The target was a rhodanese-like domain-containing protein from Arcticibacter tournemirensis.

Target sequence: MRKTLSILVIVLIAALNSNAQLQKRYQLKKDPWNKDELIDPATLAALIKNPKASKPIIFNIGVVENIKGARHIGKASDKENLEQFRKALSSIPKSNSIVVYCGCCPFDRCPNIRPAFEMLKTQGFKNGKLLNLPTNIKVDWIDKGYPIE

Starting minibinder: MEVPDQLYQDIFEALYKKGYWVPYIDIADILEDLFEEKGAKSLREALEYMRENFDEIYRRIREKGPKVSREDLREALEKVYEKWMRKVEEAEQ

Folding the sequences together gives this model.
């Protein structure tokens, strides 16, 4: 019984340490956005599907498929693409609703999200939001049957 | 040691541009497990282990389901290796 209990405690400690390491790896990044600057997939999908809704302008700032109606920029971590994003924003009134997404990965792990968010802030967009894809565009959008192009 | 997310995204992107959907989480988990098993203490060592252990990485990706060809994976990993090793070498100057 002592050896069996010691093995169980060791396994429990190892499992807890592994979970903490994974959470630490994914959660140590400081997020410059507030929760109200995020939009859920279901909410955005409902806006796209509703012909009477005022739809946000959607920018694809990553490398995956376009959400229906999205404007493709490409990786915002690339200087040339970030400049193209700046140019696209310059013709849009600051009061417009804007949504950006990456889609490769959990949205907060995407290296394109922070440059795109900074650009929205420096260009004065008060209604800029990030699409909250906790896993990736496949799981959180495509497999849900939400509109793609 | 911590590998930047940008490295894993670069691998995802290189494969995605070749027509493969290999989940980012699978790429990250496979490589983090490899780096831990090999005892990588720096980004340089991690990159060297990534290159040296190509056959094992290929096997682990195929076990997850995606049918990436050996040559396409090799090309993707070499492209990422070259980019990131250049960054490491610049930082060490």
């Amino acid at each position: 019984m002592r050896k069996t209990l010691s093995i169980l405690v060791i396994v429990l400690i190892a499992a807890l340490n592994s979970n903490a390491q994974l959470q630490k790896r994914y959660q140590l990044k400081k997020d410059p956005w507030n929760k109200d600057e995020l939009i859920d997939p279901a909410t955005l999908a409902a806006l796209i599907k509703n012909p009477k809704a005022s739809k946000p302008i959607i920018f694809n700032i990553g490398v995956v498929e376009n959400i229906k109606g999205a404007r493709h920029i490409g990786k915002a971590s690339d200087k040339e693409n970030l400049e193209q994003f700046r140019k696209a924003l310059s013709s849009i009134p600051k009061s417009n609703s804007i949504v950006v997404y990456c889609g490769c990965c959990p949205f907060d792990r995407c290296p394109n999200i922070r440059p795109a968010f900074e650009m929205l802030k420096t260009q004065g967009f008060k209604n800029g939001k990030l699409l909250n894809l906790p896993t990736n565009i496949k799981v959180d959008w495509i497999d849900k049957g939400y509109p793609i192009e | 040691m911590e590998v930047p997310d940008q490295l894993y995204q670069d691998i995802f992107e290189a494969l995605y541009k070749k027509g493969y959907w290999v989940p980012y989480i699978d790429i990250a988990d496979i490589l983090e497990d490899l780096f831990e098993e090999k005892g990588a203490k720096s980004l340089r060592e991690a990159l060297e282990y990534m290159r040296e252990n190509f056959d094992e990485i290929y096997r682990r990706i195929r076990e997850k389901g995606p049918k990436v060809s050996r040559e396409d994976l090799r090309e993707a990993l070499e492209k990422v290796y070259e980019k990131w090793m250049r960054k490491v070498e610049e930082a060490e100057q």

All structures and binding outcomes below were computed, and none was measured.

## Step 1: Positions 2, 8 and 24

The binder received arginine in place of both Glu2 and Tyr8, and lysine in place of Tyr24. Glu2 had made no lasting contact, Tyr8 had grazed target Arg109, and Tyr24, on helix 2, had packed against target Cys105 and hydrogen-bonded to Arg109.

The variant's affinity was estimated to be far below that of the starting design, which remained the incumbent. No reliable pose emerged. The added positive charges may have been repelled by Arg109.

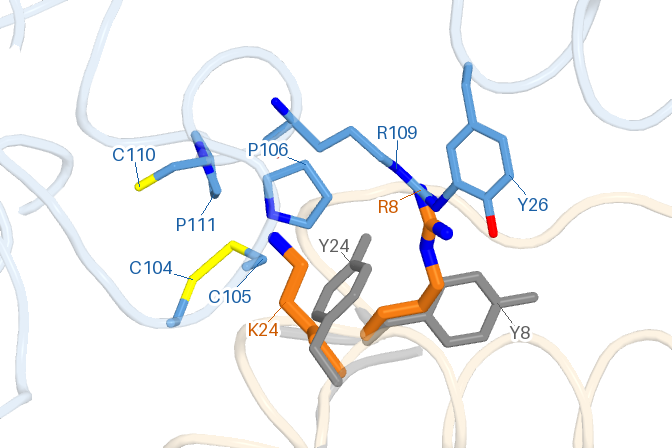
Lysine at binder position 24 and arginine at 8 (orange, old side chains gray), overlaid on the earlier pose near target Cys105 and Arg109 (blue). These views use one predicted model apiece and draw its polar contacts as dashes; the discussion ignores those that don't recur across predictions.

## Step 2: Positions 9 and 10

Helix 1 took glutamate in place of Gln9, which had touched target Cys104 and Pro111, and asparagine in place of Asp10, which had brushed target Lys75.

Predicted binding got better, making this the incumbent. Glu9 lay against target Lys75 and Pro111 and hydrogen-bonded to Asn112, while Asn10 still only brushed Lys75. Binder Asp5 also reached Pro111. The new hydrogen bond and an acid beside the lysine plausibly helped, although neither edit was tested alone.

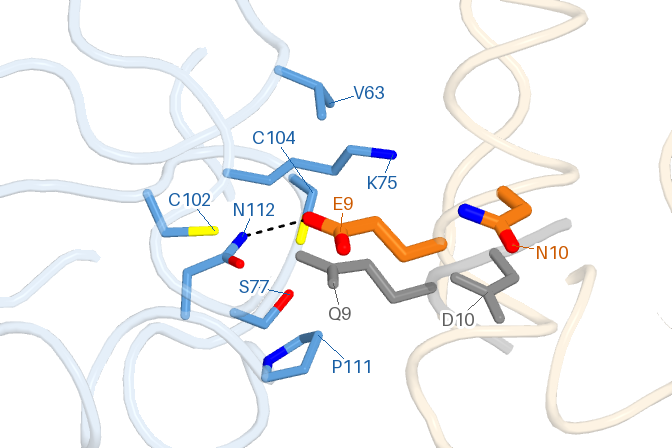
Glutamate at binder position 9 and asparagine at 10, with target Lys75, Pro111 and Asn112.

## Step 3: Positions 9, 13 and 24

This step put glutamine in place of Glu9, aspartate in place of Glu13 and arginine in place of Tyr24. Glu13 had touched target Val63 and formed a salt bridge with Lys75; Tyr24 had rested on target Cys104, Cys105 and Arg109.

This binder was predicted to engage the target far less tightly than the incumbent. It could not be placed with confidence, perhaps because a positive charge again faced Arg109.

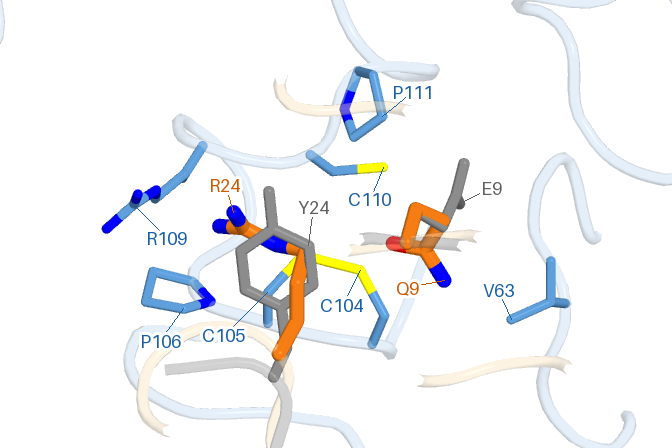
Glutamine at binder position 9 and arginine at 24, overlaid on the earlier pose near target Cys104, Arg109 and Pro111.

## Step 4: Positions 9, 24 and 29

The edits were tryptophan in place of Glu9, aspartate in place of Tyr24 and glycine in place of Asp29. The first two residues had contacted target Asn112 and Cys105, respectively; Asp29 had no steady partner.

With these introduced, modelled binding declined sharply, leaving no dependable pose. Crowding at 9, lost packing at 24 or a helix loosened by glycine could each have contributed.

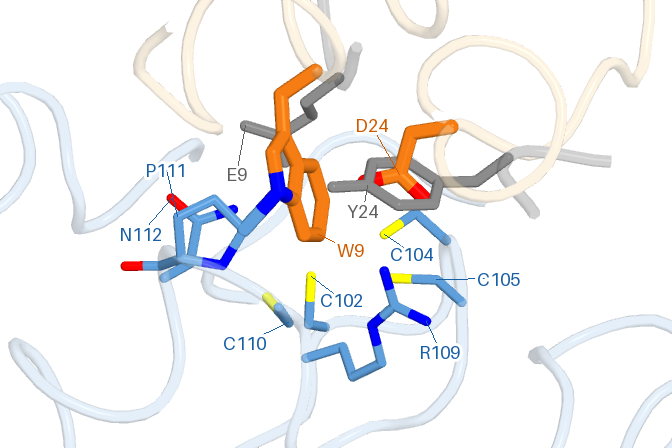
Tryptophan at binder position 9 and aspartate at 24, with target Cys104, Cys105 and Asn112.

## Step 5: Positions 9, 13 and 16

Helix 1 received leucine in place of Glu9, aspartate in place of Glu13 and alanine in place of Tyr16. Both glutamates had met target Lys75, while Tyr16 had covered target Val64 and hydrogen-bonded to Glu65.

Estimated affinity fell far below the incumbent's. The pose was uncertain, but neither leucine nor alanine could have supplied the old side-chain hydrogen bonds.

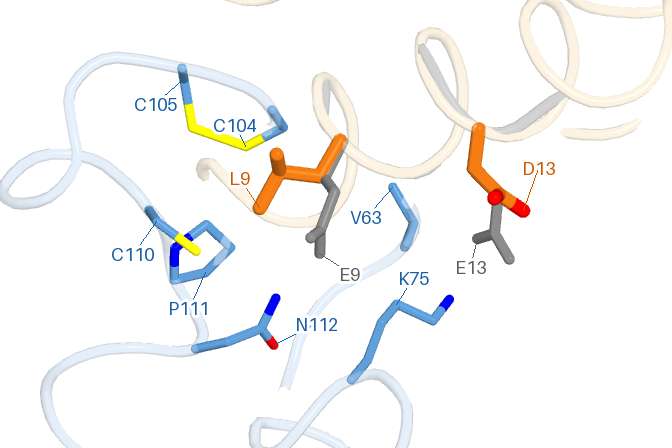
Leucine at binder position 9 and aspartate at 13, overlaid on the earlier pose near target Val63, Lys75 and Asn112.

## Step 6: Positions 12, 13 and 24

The binder took tyrosine in place of Phe12, aspartate in place of Glu13 and phenylalanine in place of Tyr24. Phe12 had nestled against target Val63, Val64 and Cys104.

Predicted binding got much worse, and no trustworthy pose was found. Even conservative edits can be costly: these may have buried a hydroxyl against nonpolar surface and shortened the reach toward target Lys75.

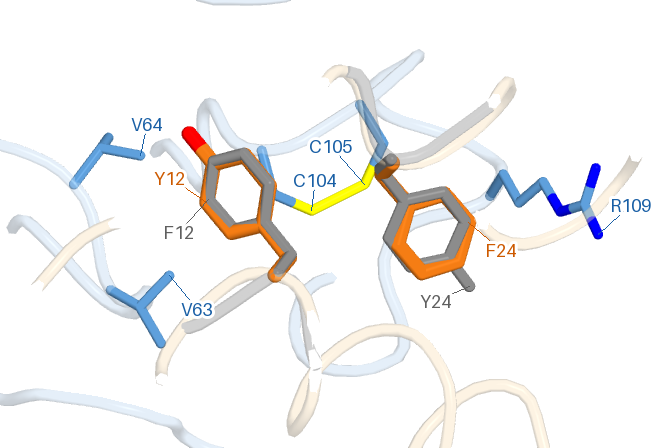
Tyrosine at binder position 12 and phenylalanine at 24, overlaid on the earlier pose near target Val63, Val64 and Cys104.

## Step 7: Positions 9, 12 and 13

This step put aspartate in place of Glu9, methionine in place of Phe12 and proline in place of Glu13, along the helix face that had met target Val63, Val64 and Lys75.

The variant was expected to bind far less tightly than the incumbent, and its contacts were unresolved. Proline, which lacks a backbone amide hydrogen, may have disrupted helix 1.

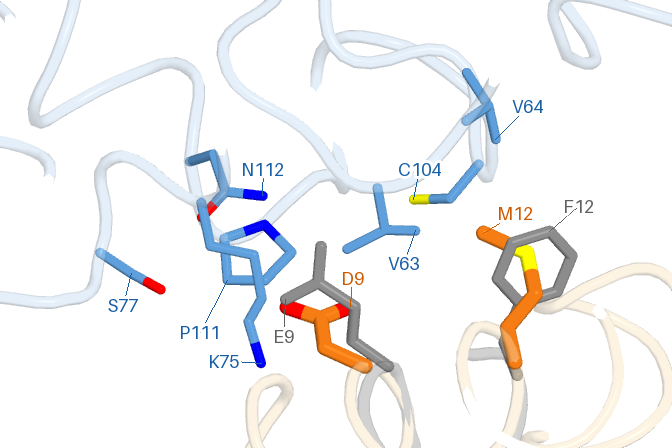
Aspartate at binder position 9 and methionine at 12, overlaid on the earlier pose near target Val64, Lys75 and Asn112.

## Step 8: Positions 9, 13 and 24

The edits were lysine in place of Glu9, leucine in place of Glu13 and threonine in place of Tyr24. The glutamates had adjoined target Lys75, and the tyrosine target Cys104 and Cys105.

Once they were introduced, computed binding declined steeply, with no credible pose. Losing the acids beside Lys75 while adding a like charge was a plausible cause.

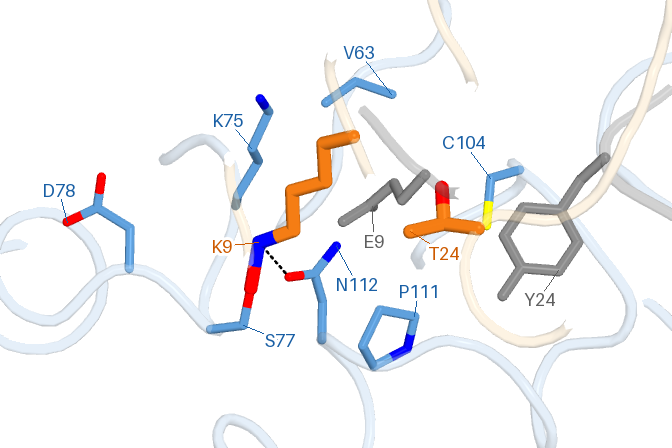
Lysine at binder position 9 and threonine at 24, with target Lys75, Asp78 and Cys104.

## Step 9: Positions 13, 16 and 28

The binder received isoleucine in place of Glu13, tryptophan in place of Tyr16 and aspartate in place of Ala28. These had respectively paired with target Lys75, hydrogen-bonded to Glu65 and skimmed Arg109.

Affinity was estimated to be much lower than the incumbent's. No clear pose emerged, though the loss of polar pairings along helix 1 may have mattered.

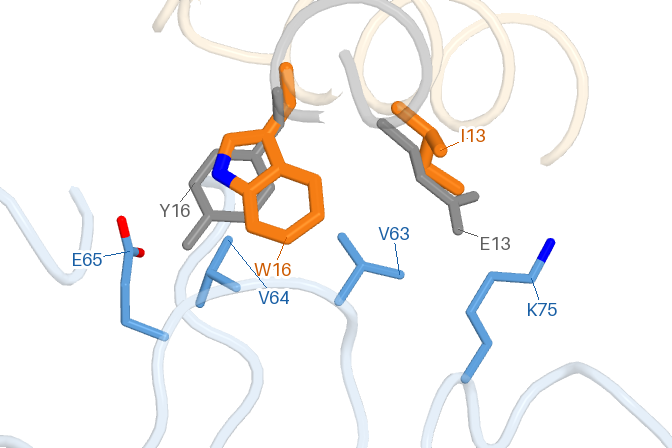
Isoleucine at binder position 13 and tryptophan at 16, with target Val63, Val64, Glu65 and Lys75.

## Step 10: Positions 6, 9 and 24

This step put glutamate in place of Gln6, glutamine in place of Glu9 and methionine in place of Tyr24. Gln6 and Glu9 had both touched target Pro111, and Tyr24 target Cys104, Cys105 and Arg109.

Modelled binding got better, and the variant became the incumbent. Glu6 stayed on Pro111, while Gln9 met target Val63, Cys104 and Pro111 and kept the Asn112 hydrogen bond. Met24 lay against both cysteines, and binder Asp5 gained packing with Arg109. Flexible, nonpolar methionine may have suited the cysteine loop, but its contribution was not isolated.

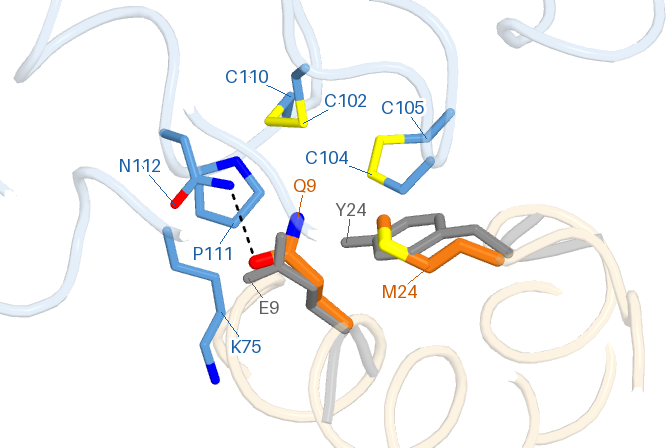
Glutamine at binder position 9 and methionine at 24, with target Cys104, Cys105 and Asn112.

## Step 11: Positions 5, 9 and 32

The edits were tyrosine in place of Asp5, arginine in place of Gln9 and aspartate in place of Glu32. Asp5 and Glu32 had formed salt bridges with target Arg109, and Gln9 had bonded to target Asn112.

This binder was predicted to engage far less tightly than the incumbent and lacked a reliable pose. Added bulk and poorer charge pairing around Arg109 were possible reasons.

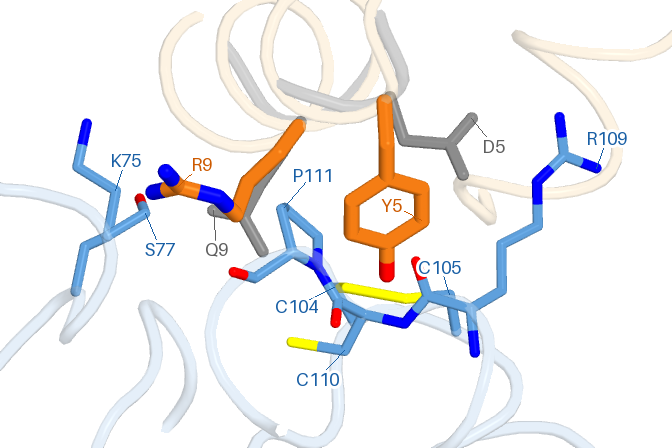
Arginine at binder position 9 and tyrosine at 5, overlaid on the earlier pose near target Lys75, Arg109 and Pro111.

## Step 12: Positions 9, 10 and 12

Helix 1 took glutamate in place of Gln9, aspartate in place of Asn10 and methionine in place of Phe12. Gln9 and Phe12 had shared target Val63 and Cys104, while Asn10 had scarcely reached target Lys75.

With these edits, predicted binding improved, and all were carried forward. Glu9 touched Val63, Lys75 and Pro111 on the target and retained its Asn112 bond; Asp10 formed a salt bridge with Lys75; Met12 rested on target Val64 and Cys104.

Elsewhere, binder Met24 gained a backbone-to-backbone hydrogen bond with Cys104. Binder Tyr16 traded its hydrogen bonds to target Glu65 for packing, while binder Trp21 bonded to Glu65 and left target Ile137. Better charge pairing and a subtly altered fit may both have helped.

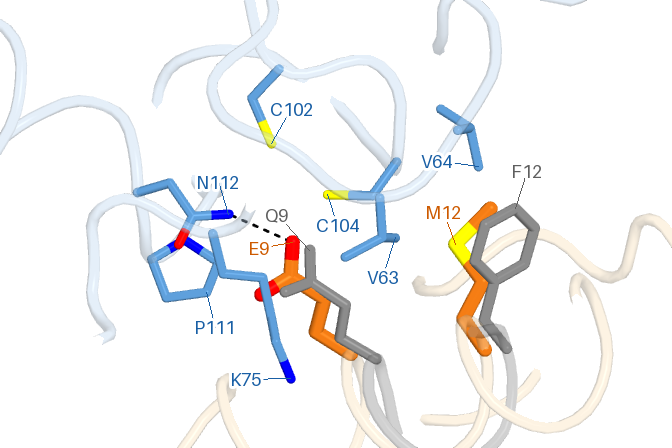
Glutamate at binder position 9 and methionine at 12, with target Val64, Lys75 and Cys104.

## Step 13: Positions 5, 12 and 83

The binder received tryptophan in place of both Asp5 and Lys83, and aspartate in place of Met12. Asp5 had paired with target Arg109, Met12 had covered target Val64, and Lys83, on helix 4, had sat near target Lys75.

Estimated affinity was far lower than the incumbent's, with no settled pose. A charge against the nonpolar patch was a likely liability, as was bulk at 5.

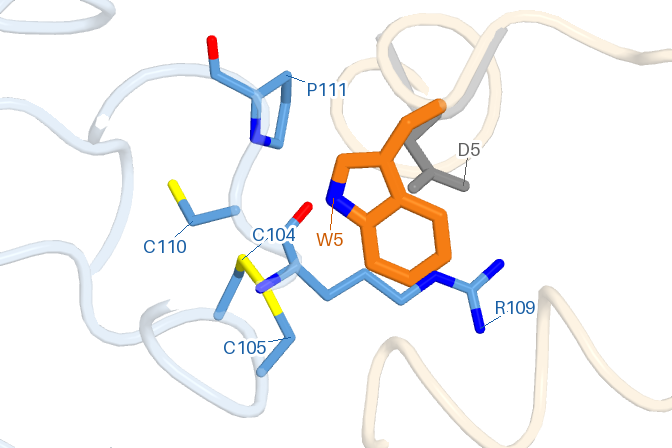
Tryptophan at binder position 5, overlaid on the earlier pose near target Arg109 and Pro111.

## Step 14: Positions 6, 13 and 32

This step put isoleucine in place of Glu6, aspartate in place of Glu13 and leucine in place of Glu32. Their target partners had included Pro111, Lys75 and Arg109, respectively.

Computed binding got worse. Ile6 touched target Ser77 and Pro111, and Asp13 kept the Lys75 salt bridge without packing against the lysine. Leu32 met target Arg25, and binder Met12 lost target Val64. Looser packing and the missing bridge from position 32 to Arg109 probably contributed.

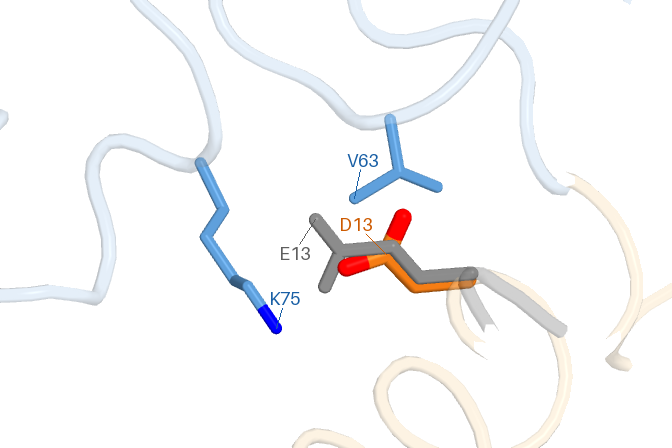
Aspartate at binder position 13, with target Val63 and Lys75.

## Step 15: Positions 5 and 9

The edits were alanine in place of Asp5, which had bridged to target Arg109, and asparagine in place of Glu9, which had contacted target Val63, Lys75, Pro111 and Asn112.

This binder was predicted to engage about as tightly as the incumbent, which was retained. Both new residues touched Pro111, Asn9 preserved the Asn112 hydrogen bond, and binder Met12 gained Val63. The Asp5 salt bridge thus appeared dispensable here.

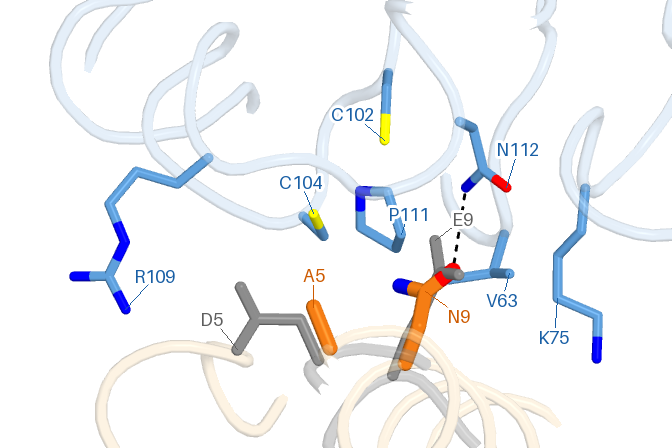
Asparagine at binder position 9 and alanine at 5, with target Arg109, Pro111 and Asn112.

## Step 16: Positions 6 and 25

The binder took arginine in place of Glu6, which had touched target Pro111, and leucine in place of Ile25, which had leaned on target Cys105, Pro106 and Arg109.

Modelled binding held roughly steady, and the incumbent stayed. Arg6 met target Ser77 and Pro111, while Leu25 kept Pro106 and Arg109. The tolerated charge reversal suggested that position 6 did not require an acid.

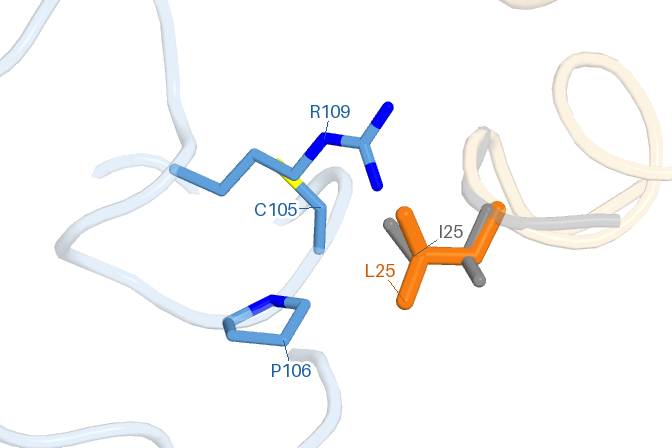
Leucine at binder position 25, with target Cys105, Pro106 and Arg109.

## Step 17: Positions 9 and 83

This step put glutamine in place of Glu9 and leucine in place of Lys83, both neighbours of target Lys75.

Affinity was estimated to be close to the incumbent's, and neither edit was kept. Gln9 preserved the glutamate's contacts and added a hydrogen bond to target Ser77. Leu83 had no stable partner, and binder Met24 lost its packing with target Arg109. Any benefit from removing the like charge was apparently small or offset.

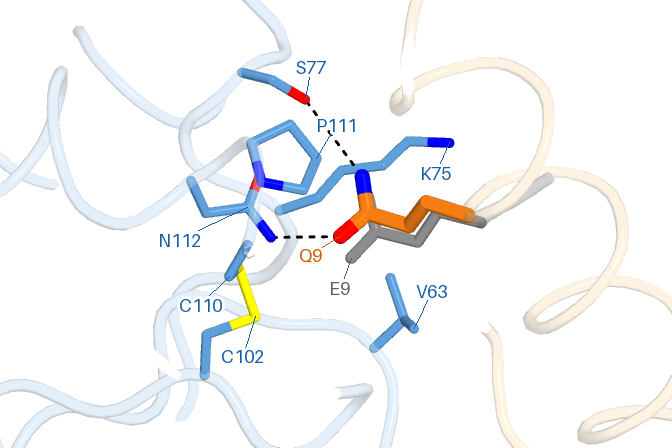
Glutamine at binder position 9, with target Lys75, Ser77 and Asn112.

## Step 18: Positions 8, 13 and 23

The edits were tryptophan in place of Tyr8, methionine in place of Glu13 and histidine in place of Pro23. Glu13 had paired with target Lys75, whereas Tyr8 had only grazed target Arg109, and loop residue Pro23 target Cys104 and Asn136.

Predicted binding got much worse, and the pose was unresolved. Losing the Glu13 salt bridge may have contributed, although crowding by the larger rings could not be excluded.

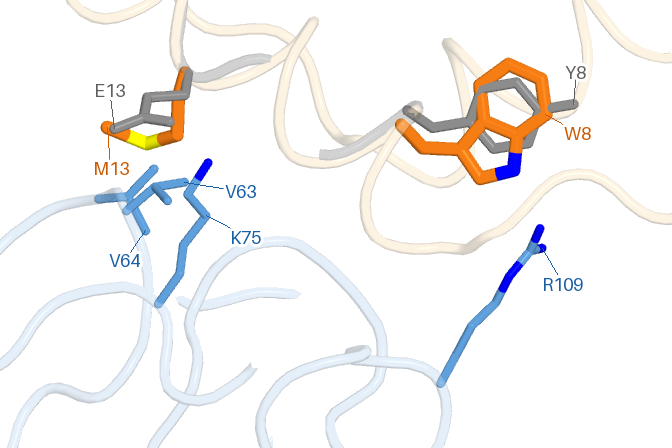
Methionine at binder position 13 and tryptophan at 8, overlaid on the earlier pose near target Val63, Lys75 and Arg109.

## What the predictions favored

The best design came from step 12 and was predicted to bind far better than the start, with a confidently modelled interface. It carried glutamate in place of Gln6 and Gln9, and methionine in place of Phe12 and Tyr24.

Final sequence: MEVPDELYEDIMEALYKKGYWVPMIDIADILEDLFEEKGAKSLREALEYMRENFDEIYRRIREKGPKVSREDLREALEKVYEKWMRKVEEAEQ

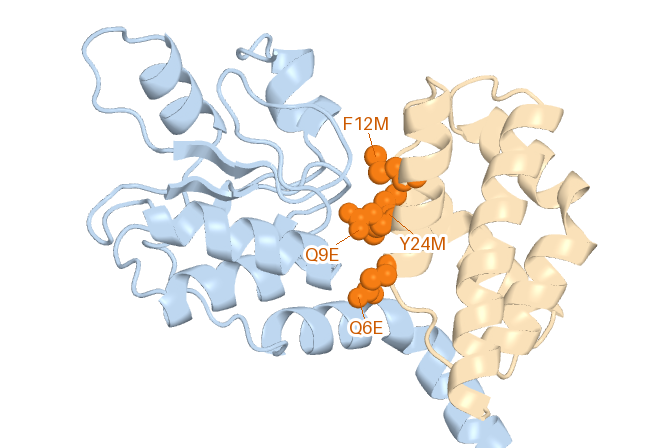
The final complex, with the target pale blue, the binder pale orange and side chains differing from the start as orange spheres.

The predictions favored a nonpolar centre bordered by acids. Binder Met12, Met24 and Ile25 (or leucine) covered target Val64 and the Cys104 to Pro106 loop. Aromatic Tyr16 and Trp21 met target Val64 and Glu65, although Trp21 was never varied. Binder Asp10 and Glu13 paired with target Lys75, and Asp5 and Glu32 with target Arg109. Position 9 suited glutamate, glutamine or asparagine, each hydrogen-bonding to target Asn112, while position 6 tolerated either charge and position 5 accepted alanine.

The predictions disfavored variants that replaced Glu13, put a charge at 12 or 24, an aromatic ring at 5, or a hydrophobic or positive side chain at 9. Because every step combined edits, these preferences remained inferences.